Nanobody replacements against a Streptomyces anti-sigma factor antagonist

The target is an anti-sigma factor antagonist from Streptomyces, or possibly one domain of it. The site consists of a stretch of beta strand, part of a neighbouring strand and one face of a helix.

Target sequence: MGAMMRHPTYDIRERTVNDNTVIELSGELDLMASTELVACLDAVCEAVPSRLVLDLRRVTFLDCSGLALLCRIRNRLAGGRGQLLLVLDDTRHRRLLRLTGLSDTFDIVTDVATALTRTSPPGRSDTSADGGI

Starting nanobody: QVQLQESGGGSVQPGGSLTLSCAASGYPFSTLSMGWFRQAPGKENEGVAAISHSGGFTTYADSVKGRFTISRDNAKDTVYLRMNSLKPEDTAIYYCASTRWFRRGFEGFDYWGQGTQVTVSS

The two are predicted to dock like this:
């Protein structure tokens, strides 16, 4: 099979929604994808003002290399006082985060609209607010 | 409505360099992904380079990789194409284009400039 017959193992889309950068990742976030995406995502982190939304709902495979990439992005944004929001509704990937001890590391929501309205401080897990009335 | 105006075209010798500029107006530039396309006489439009609105993702046609660099300056609402090591086959009208979303490849560009001529004499 030549290069033109090779299917990409992952894809990306980037757009703006309500002045927030939203990146959709799809396919396999393995070592190859993570290696290729590092420089691009580092540049995104430098350019965004405060919030980056990564939509992972179309990711079909996520391993330790993909998790390391996500951690790198979070750390870079936190260093610039930014926030990473993950959009993730796949039970397998949520379980992977739980089993690796990373569930509390990320702000995770199930849809982009919720990510765009999130007001939680960076680096804090959501807790119920008893002042709801 | 987005309005795009290219500049910087001209004639150069083979091996020379040019930088094209495209100024955008009429829409928030920081939300637009930008691309450069070219059309040689008698040929179809082809994508040359594209850059996402954040500047984090770029795509290049294989024929220009290593020679051309796309960049953007959101403070000046401008996208650039720096063209080095120019060849006669780079002779074309170069068009700036914009899209509200970026993906790999050269699809989905909705608004186009009027083009600027680049001529590389052999």
């Amino acid at each position: 099979m030549g290069a033109m017959m090779r299917h990409p193992t992952y894809d990306i889309r980037e757009r703006t929604v309500n002045d927030n950068t939203v990146i959709e990742l799809s396919g396999e976030l393995d070592l190859m994808a993570s290696t290729e995406l590092v420089a691009c995502l580092d540049a995104v982190c430098e350019a965004v003002p405060s919030r980056l939304v990564l939509d992972l709902r179309r990711v079909t495979f996520l391993d330790c290399s993909g998790l390391a990439l996500l951690c790198r992005i979070r750390n870079r944004l936190a260093g610039g006082r930014g926030q990473l929001l993950l959009v993730l509704d796949d039970t397998r990937h949520r379980r992977l985060l739980r089993l690796t001890g990373l569930s509390d590391t990320f702000d995770i929501v199930t849809d982009v609209a919720t990510a765009l309205t999130r007001t939680s401080p960076p680096g804090r897990s959501d807790t119920s607010a008893d002042g709801g009335i | 409505q987005v309005q795009l105006q290219e500049s910087g075209g001209g004639s150069v010798q083979p091996g020379g360099s040019l930088t094209l500029s495209c100024a955008a107006s009429g829409y928030p530039f920081s939300t637009l992904s930008m691309g450069w396309f070219r059309q040689a006489p008698g040929k179809e439009n082809e994508g040359v380079a594209a850059i996402s609105h954040s500047g984090g993702f770029t795509t290049y046609a294989d024929s220009v990789k290593g020679r051309f660099t796309i960049s953007r300056d959101n403070a000046k609402d401008t996208v650039y194409l720096r063209m080095n090591s120019l060849k006669p086959e780079d002779t074309a009208i170069y068009y700036c284009a914009s899209t509200r979303w970026f993906r790999r490849g050269f699809e989905g560009f909705d608004y186009w400039g009027q083009g600027t001529q680049v001529t590389v004499s052999s």

All structures and binding effects described here are computed, and none is measured. Residues are numbered sequentially along each chain, without an antibody numbering scheme. Each candidate carries a replacement in the nanobody and is compared with the parent sequence, meaning the best design so far.

Phe57 in the nanobody's CDR2 rests against target Ile12, Ile23, Cys40, Leu41 and Val44. What does F57H do?

Prediction: The effect is negative, and the candidate cannot be placed reliably on the target. These target residues form a hydrophobic patch between strands and helix, which probably suits a phenyl ring better than the smaller, more polar imidazole.

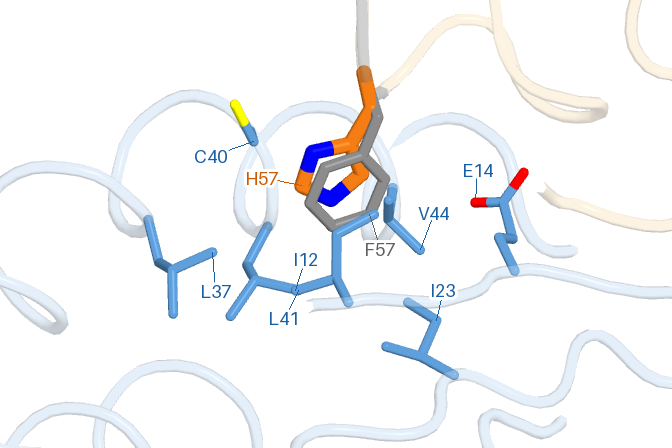
F57H near target Ile12, Ile23, Leu41 and Val44, with the old side chain gray, the new one orange and target residues blue. Only one of the repeated predictions is pictured each time, with dashes for its possible hydrogen bonds; the text follows the consensus of the predictions, so the two can differ.

Arg104 in CDR3 lies against target Tyr10 and Ile12. How does R104G fare?

Prediction: It scores below the parent sequence, with no dependable binding geometry. Glycine offers no side chain to cover those residues and may also loosen the loop.

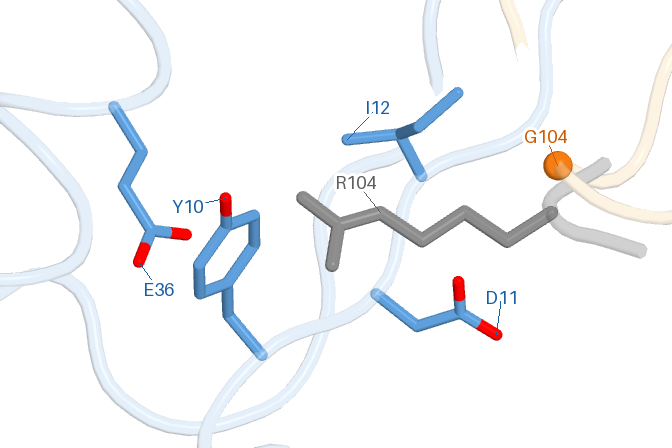
R104G beside target Tyr10, Asp11 and Ile12.

Ser54 in CDR2 makes backbone and side-chain hydrogen bonds with target Glu14. What follows from S54D?

Prediction: The predicted effect is negative, and the nanobody's position becomes uncertain. A carboxylate in place of the hydroxyl likely turns a hydrogen bond with Glu14 into charge repulsion.

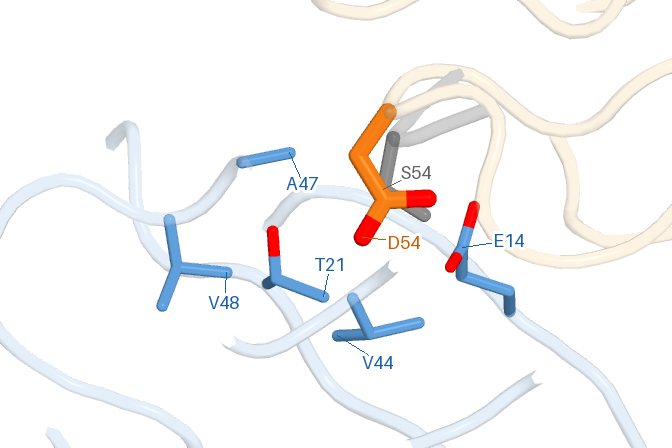
S54D with target Glu14, Thr21 and Val44.

Phe102 in CDR3 contacts target Ile12, and its backbone hydrogen-bonds to the backbone of target Glu14. How does F102N compare?

Prediction: This candidate scores below the parent sequence and yields no trustworthy complex. Asparagine could make the same backbone bond, so the likelier cost is the loss of nonpolar surface against Ile12.

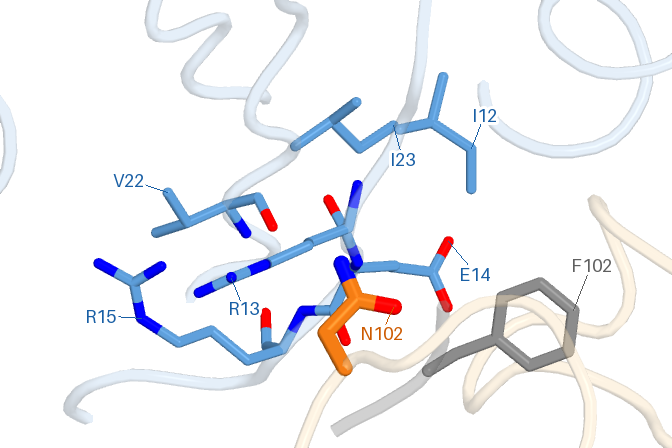
F102N alongside target Ile12, Arg13 and Glu14.

His53 in CDR2 touches target Glu14, Arg15, Thr16 and Thr21, with a backbone hydrogen bond to Glu14 and another hydrogen bond to Thr16. What is the effect of H53F?

Prediction: It is negative, leaving the binding mode unresolved. Phenylalanine may be too bulky for this polar stretch, and its ring offers no hydrogen bond in return.

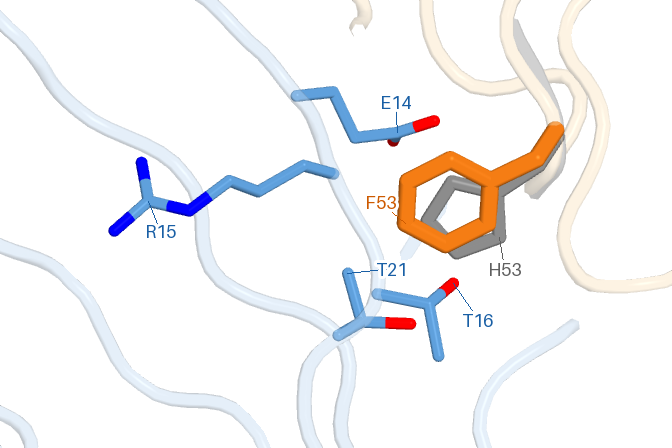
H53F among target Glu14, Arg15, Thr16 and Thr21.

Ser52 in CDR2 sits against target Glu14 and hydrogen-bonds to it. Where does S52R score?

Prediction: Below the parent sequence, and without a convincing placement. Although arginine complements the charge of glutamate, it is probably too long for a space that serine already bridges.

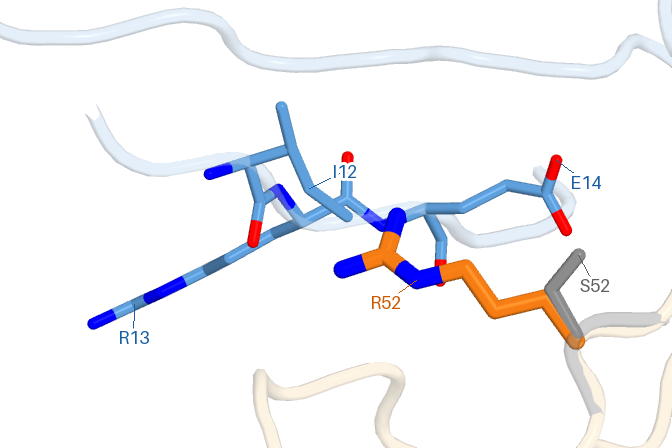
S52R next to target Ile12, Arg13 and Glu14.

The nanobody's Phe57 covers the patch around target Ile23, Leu41 and Val44. What happens with F57V?

Prediction: The predicted effect is negative, and no reliable arrangement emerges. Valine is hydrophobic but short. Taken with the histidine result, this suggests that the patch needs both reach and nonpolar character.

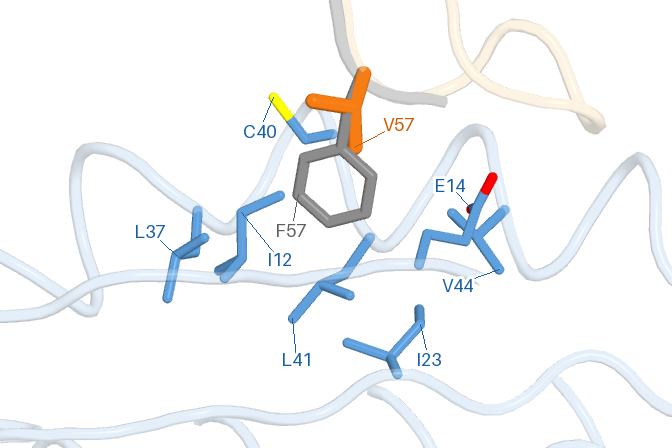
F57V facing target Ile12, Ile23, Leu41 and Val44.

Gly56 in CDR2 just grazes Cys40, Ala43 and Val44 on the target helix. How does G56P fare?

Prediction: The candidate scores below the parent sequence, its placement in doubt. Such light contacts explain little, but proline restricts the backbone and may distort the turn that presents the nanobody's Phe57.

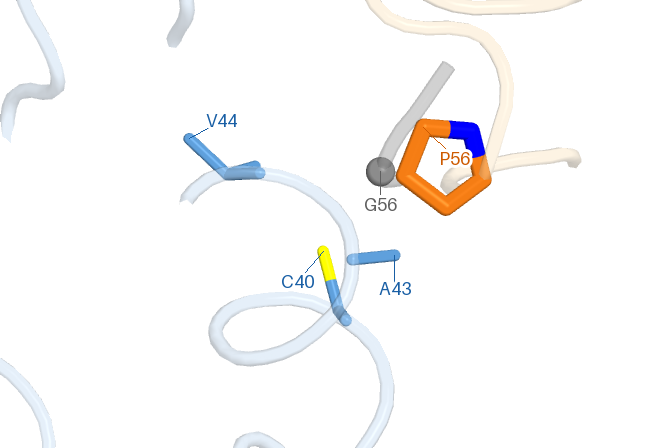
G56P beside target Cys40, Ala43 and Val44.

The nanobody's His53 lies along target Glu14 to Thr16 and reaches Thr21. What does H53R do?

Prediction: Its effect is negative, and the complex is poorly defined. Like phenylalanine, arginine may crowd this spot, and it also brings positive charge toward target Arg15.

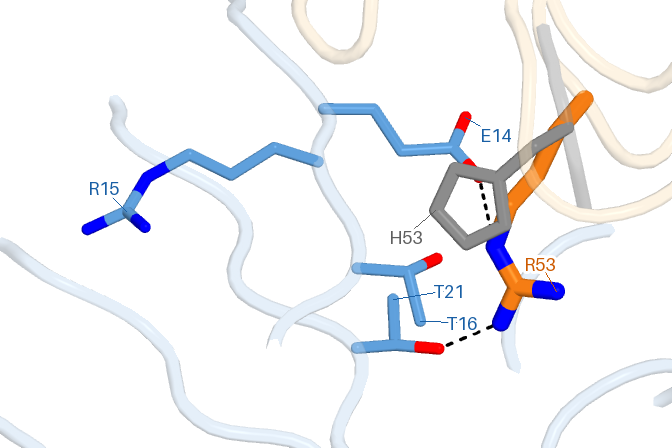
H53R with target Glu14, Arg15, Thr16 and Thr21.

The nanobody's Arg104 leans on target Tyr10 and Ile12. How does R104K compare?

Prediction: It scores below the parent sequence, and its contacts cannot be assigned with confidence. Positive charge alone appears insufficient. Arginine's broad, flat end may supply a packing surface that both lysine and glycine lack.

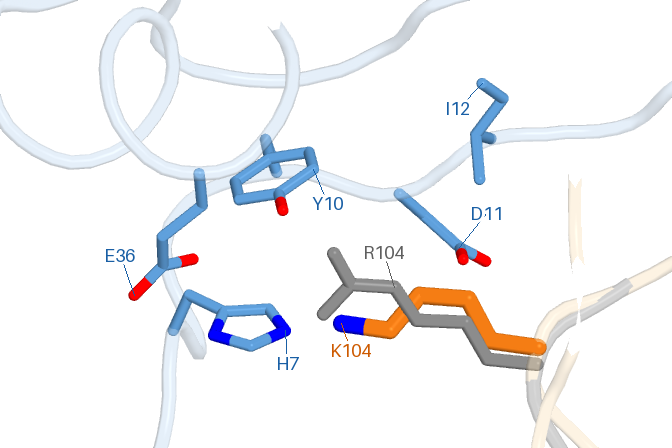
R104K near target Tyr10, Asp11, Ile12 and Glu36.

Arg100 in CDR3 makes only glancing contact with target Glu14, Arg15 and Thr16. What follows from R100E?

Prediction: The predicted effect is positive, and R100E joins the parent sequence. Glu100 merely brushes Glu14 and Arg15, so direct contacts do not explain the gain. Reversing the charge may ease repulsion between the arginine-rich CDR3 and target Arg13 and Arg15.

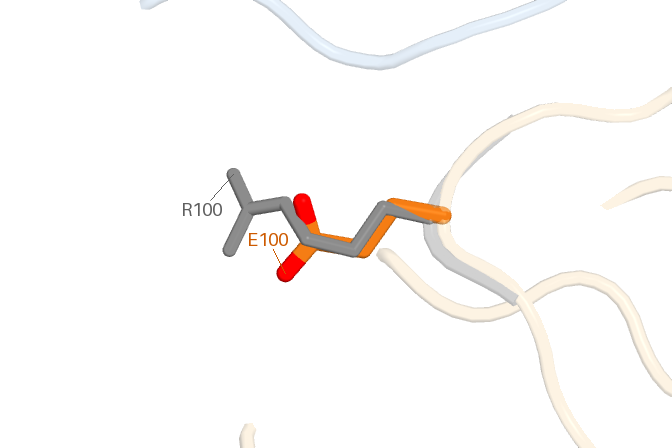
R100E, with no target residue close enough to be drawn.

With Glu100 in place, the nanobody's His53 hydrogen-bonds to target Glu14, Thr16 and Thr21 and touches Arg15. What does H53F do in this setting?

Prediction: The candidate scores far below the parent sequence, with no credible docking. The replacement is unfavorable in both backgrounds, which points to a local mismatch between a large nonpolar ring and this polar surface.

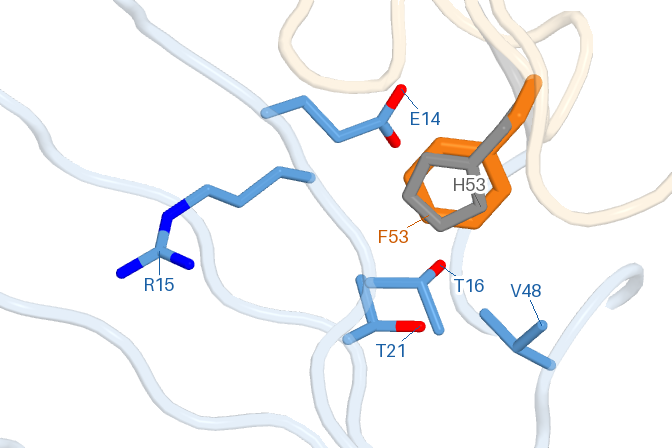
H53F amid target Glu14, Arg15, Thr16 and Thr21.

The nanobody's Phe102 now rests on target Ile12 and Glu14, keeping its backbone bond to the latter. What is the effect of F102R?

Prediction: It is strongly negative, and the binding geometry is uncertain. Arginine probably suits the hydrophobic Ile12 poorly while adding positive charge near target Arg13 and Arg15.

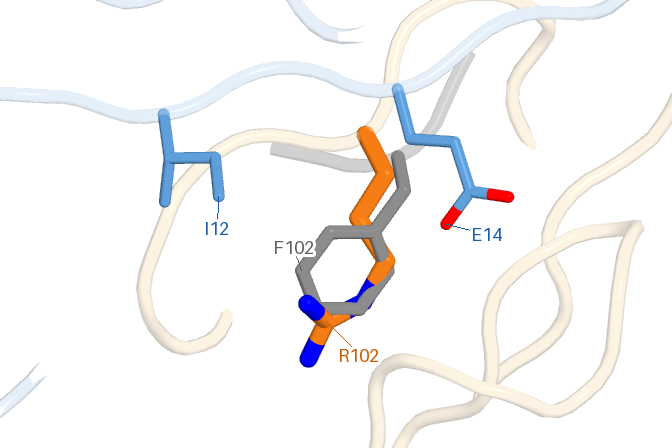
F102R beside target Ile12 and Glu14.

Ser33 in CDR1 lies just within reach of target Glu14. Where does S33K score?

Prediction: Far below the parent sequence, with no well-supported orientation. A salt bridge is conceivable, but Glu14 already has close partners in CDR2 and CDR3, and a long lysine may disturb them.

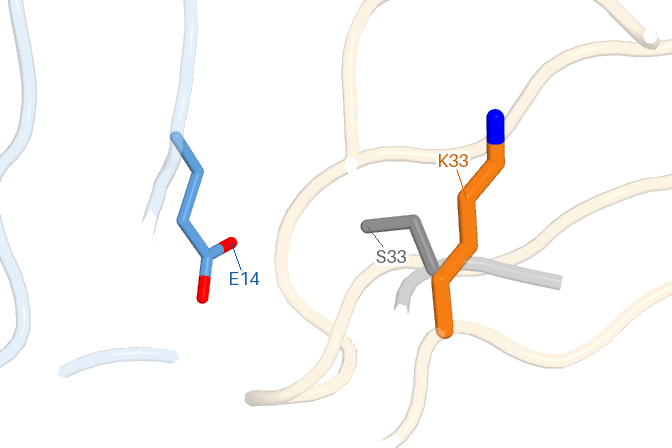
S33K with target Glu14.

The nanobody's Phe102 meets target Ile12 and Glu14 and pairs with the Glu14 backbone. How does F102W fare?

Prediction: The predicted effect is negative. Trp102 keeps the backbone bond but loses the packing against both residues, although the nanobody's Phe57 gains contact with Glu14. Together with the asparagine and arginine results, this suggests a need for a nonpolar group of about phenylalanine's size and shape.

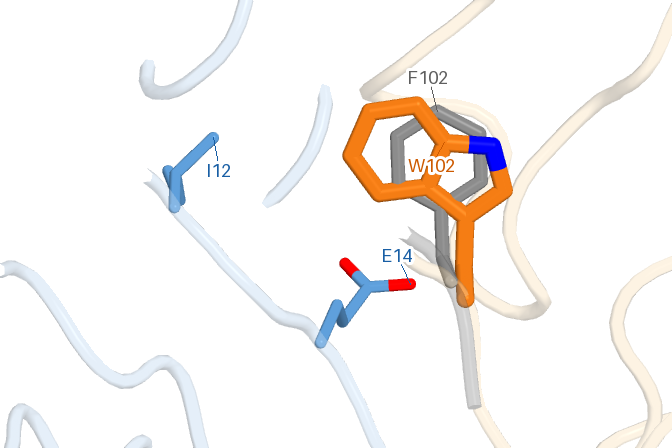
F102W next to target Ile12 and Glu14.

The nanobody's His53 contacts target Arg15 and forms hydrogen bonds with Glu14, Thr16 and Thr21. What happens with H53G?

Prediction: This candidate scores far above the parent sequence, and H53G is carried forward with R100E. Gly53 retains only the backbone bond to Glu14, while the nanobody's Trp101 gains packing against that same residue. The histidine's side-chain bonds thus seem dispensable. Removing bulk, or freeing the backbone, may let the loops settle around Glu14, which would also fit the losses with phenylalanine and arginine.

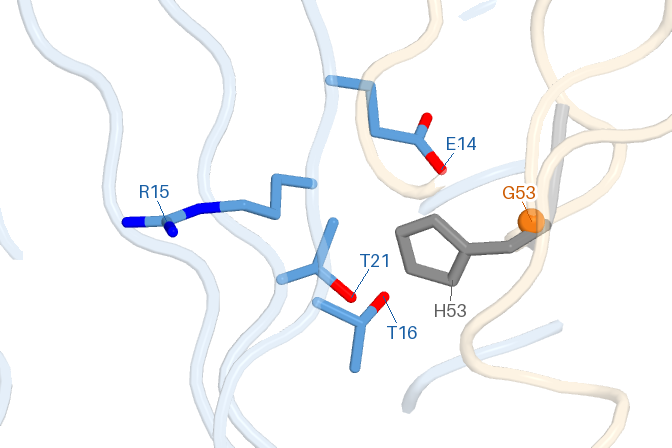
H53G near target Glu14, Arg15, Thr16 and Thr21.

The nanobody's Arg104 now lies against target Tyr10 and forms a salt bridge with Asp11. How does R104F compare?

Prediction: It scores about level with the parent sequence and is not kept. Phe104 gives up those contacts and rests on target Ile12 instead. The new packing may offset the loss, consistent with a preference for a large side chain with a flat face, though glycine and lysine are tested only in the starting background.

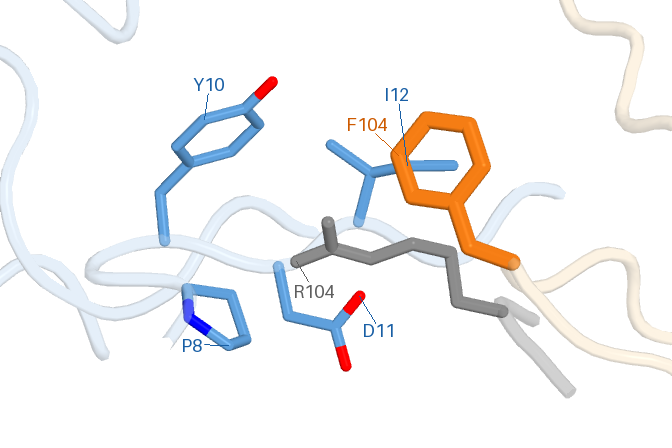
R104F with target Pro8, Tyr10, Asp11 and Ile12.

The best design overall is H53G/R100E. It scores far above the starting nanobody, and its predicted interface is moderately confident.

Final sequence: QVQLQESGGGSVQPGGSLTLSCAASGYPFSTLSMGWFRQAPGKENEGVAAISGSGGFTTYADSVKGRFTISRDNAKDTVYLRMNSLKPEDTAIYYCASTEWFRRGFEGFDYWGQGTQVTVSS

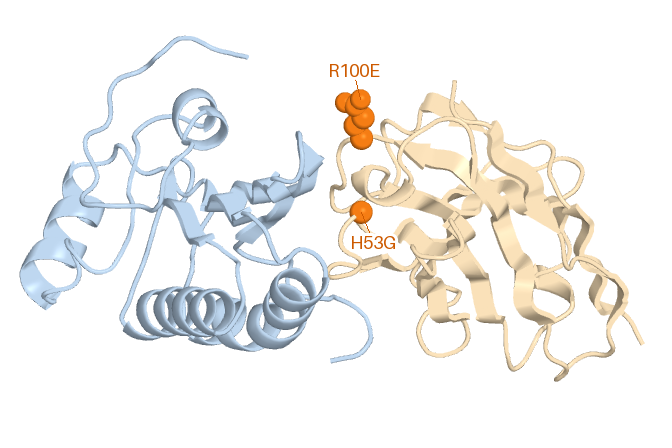
The whole final complex, with the target pale blue, the nanobody pale orange and the H53G/R100E replacements as orange spheres.

The predictions favor a binder that surrounds target Glu14 with hydrogen bonds and covers the adjacent hydrophobic patch. On the nanobody, Ser52 and Ser54 supply small hydroxyl side chains to Glu14, while Gly53 and Phe102 bond to it through the backbone. Phe57 covers target Ile12, Ile23, Leu37, Cys40, Leu41 and Val44, and Phe102 adds packing against Ile12. Phenylalanine is preferred over every alternative tried at both positions.

Around this core, the predictions favor glycine at nanobody position 53 and glutamate over arginine at 100, while 104 accepts arginine or phenylalanine. The nanobody's Trp101 lies against target Arg13, Glu14, Arg15 and Glu24, and its Thr31 against target Thr16, though neither is tested by replacement. The changes to avoid, as modelled, are long basic side chains at nanobody positions 33, 52, 53 and 102, a bulky ring at 53, aspartate at 54, proline at 56, and glycine or lysine at 104.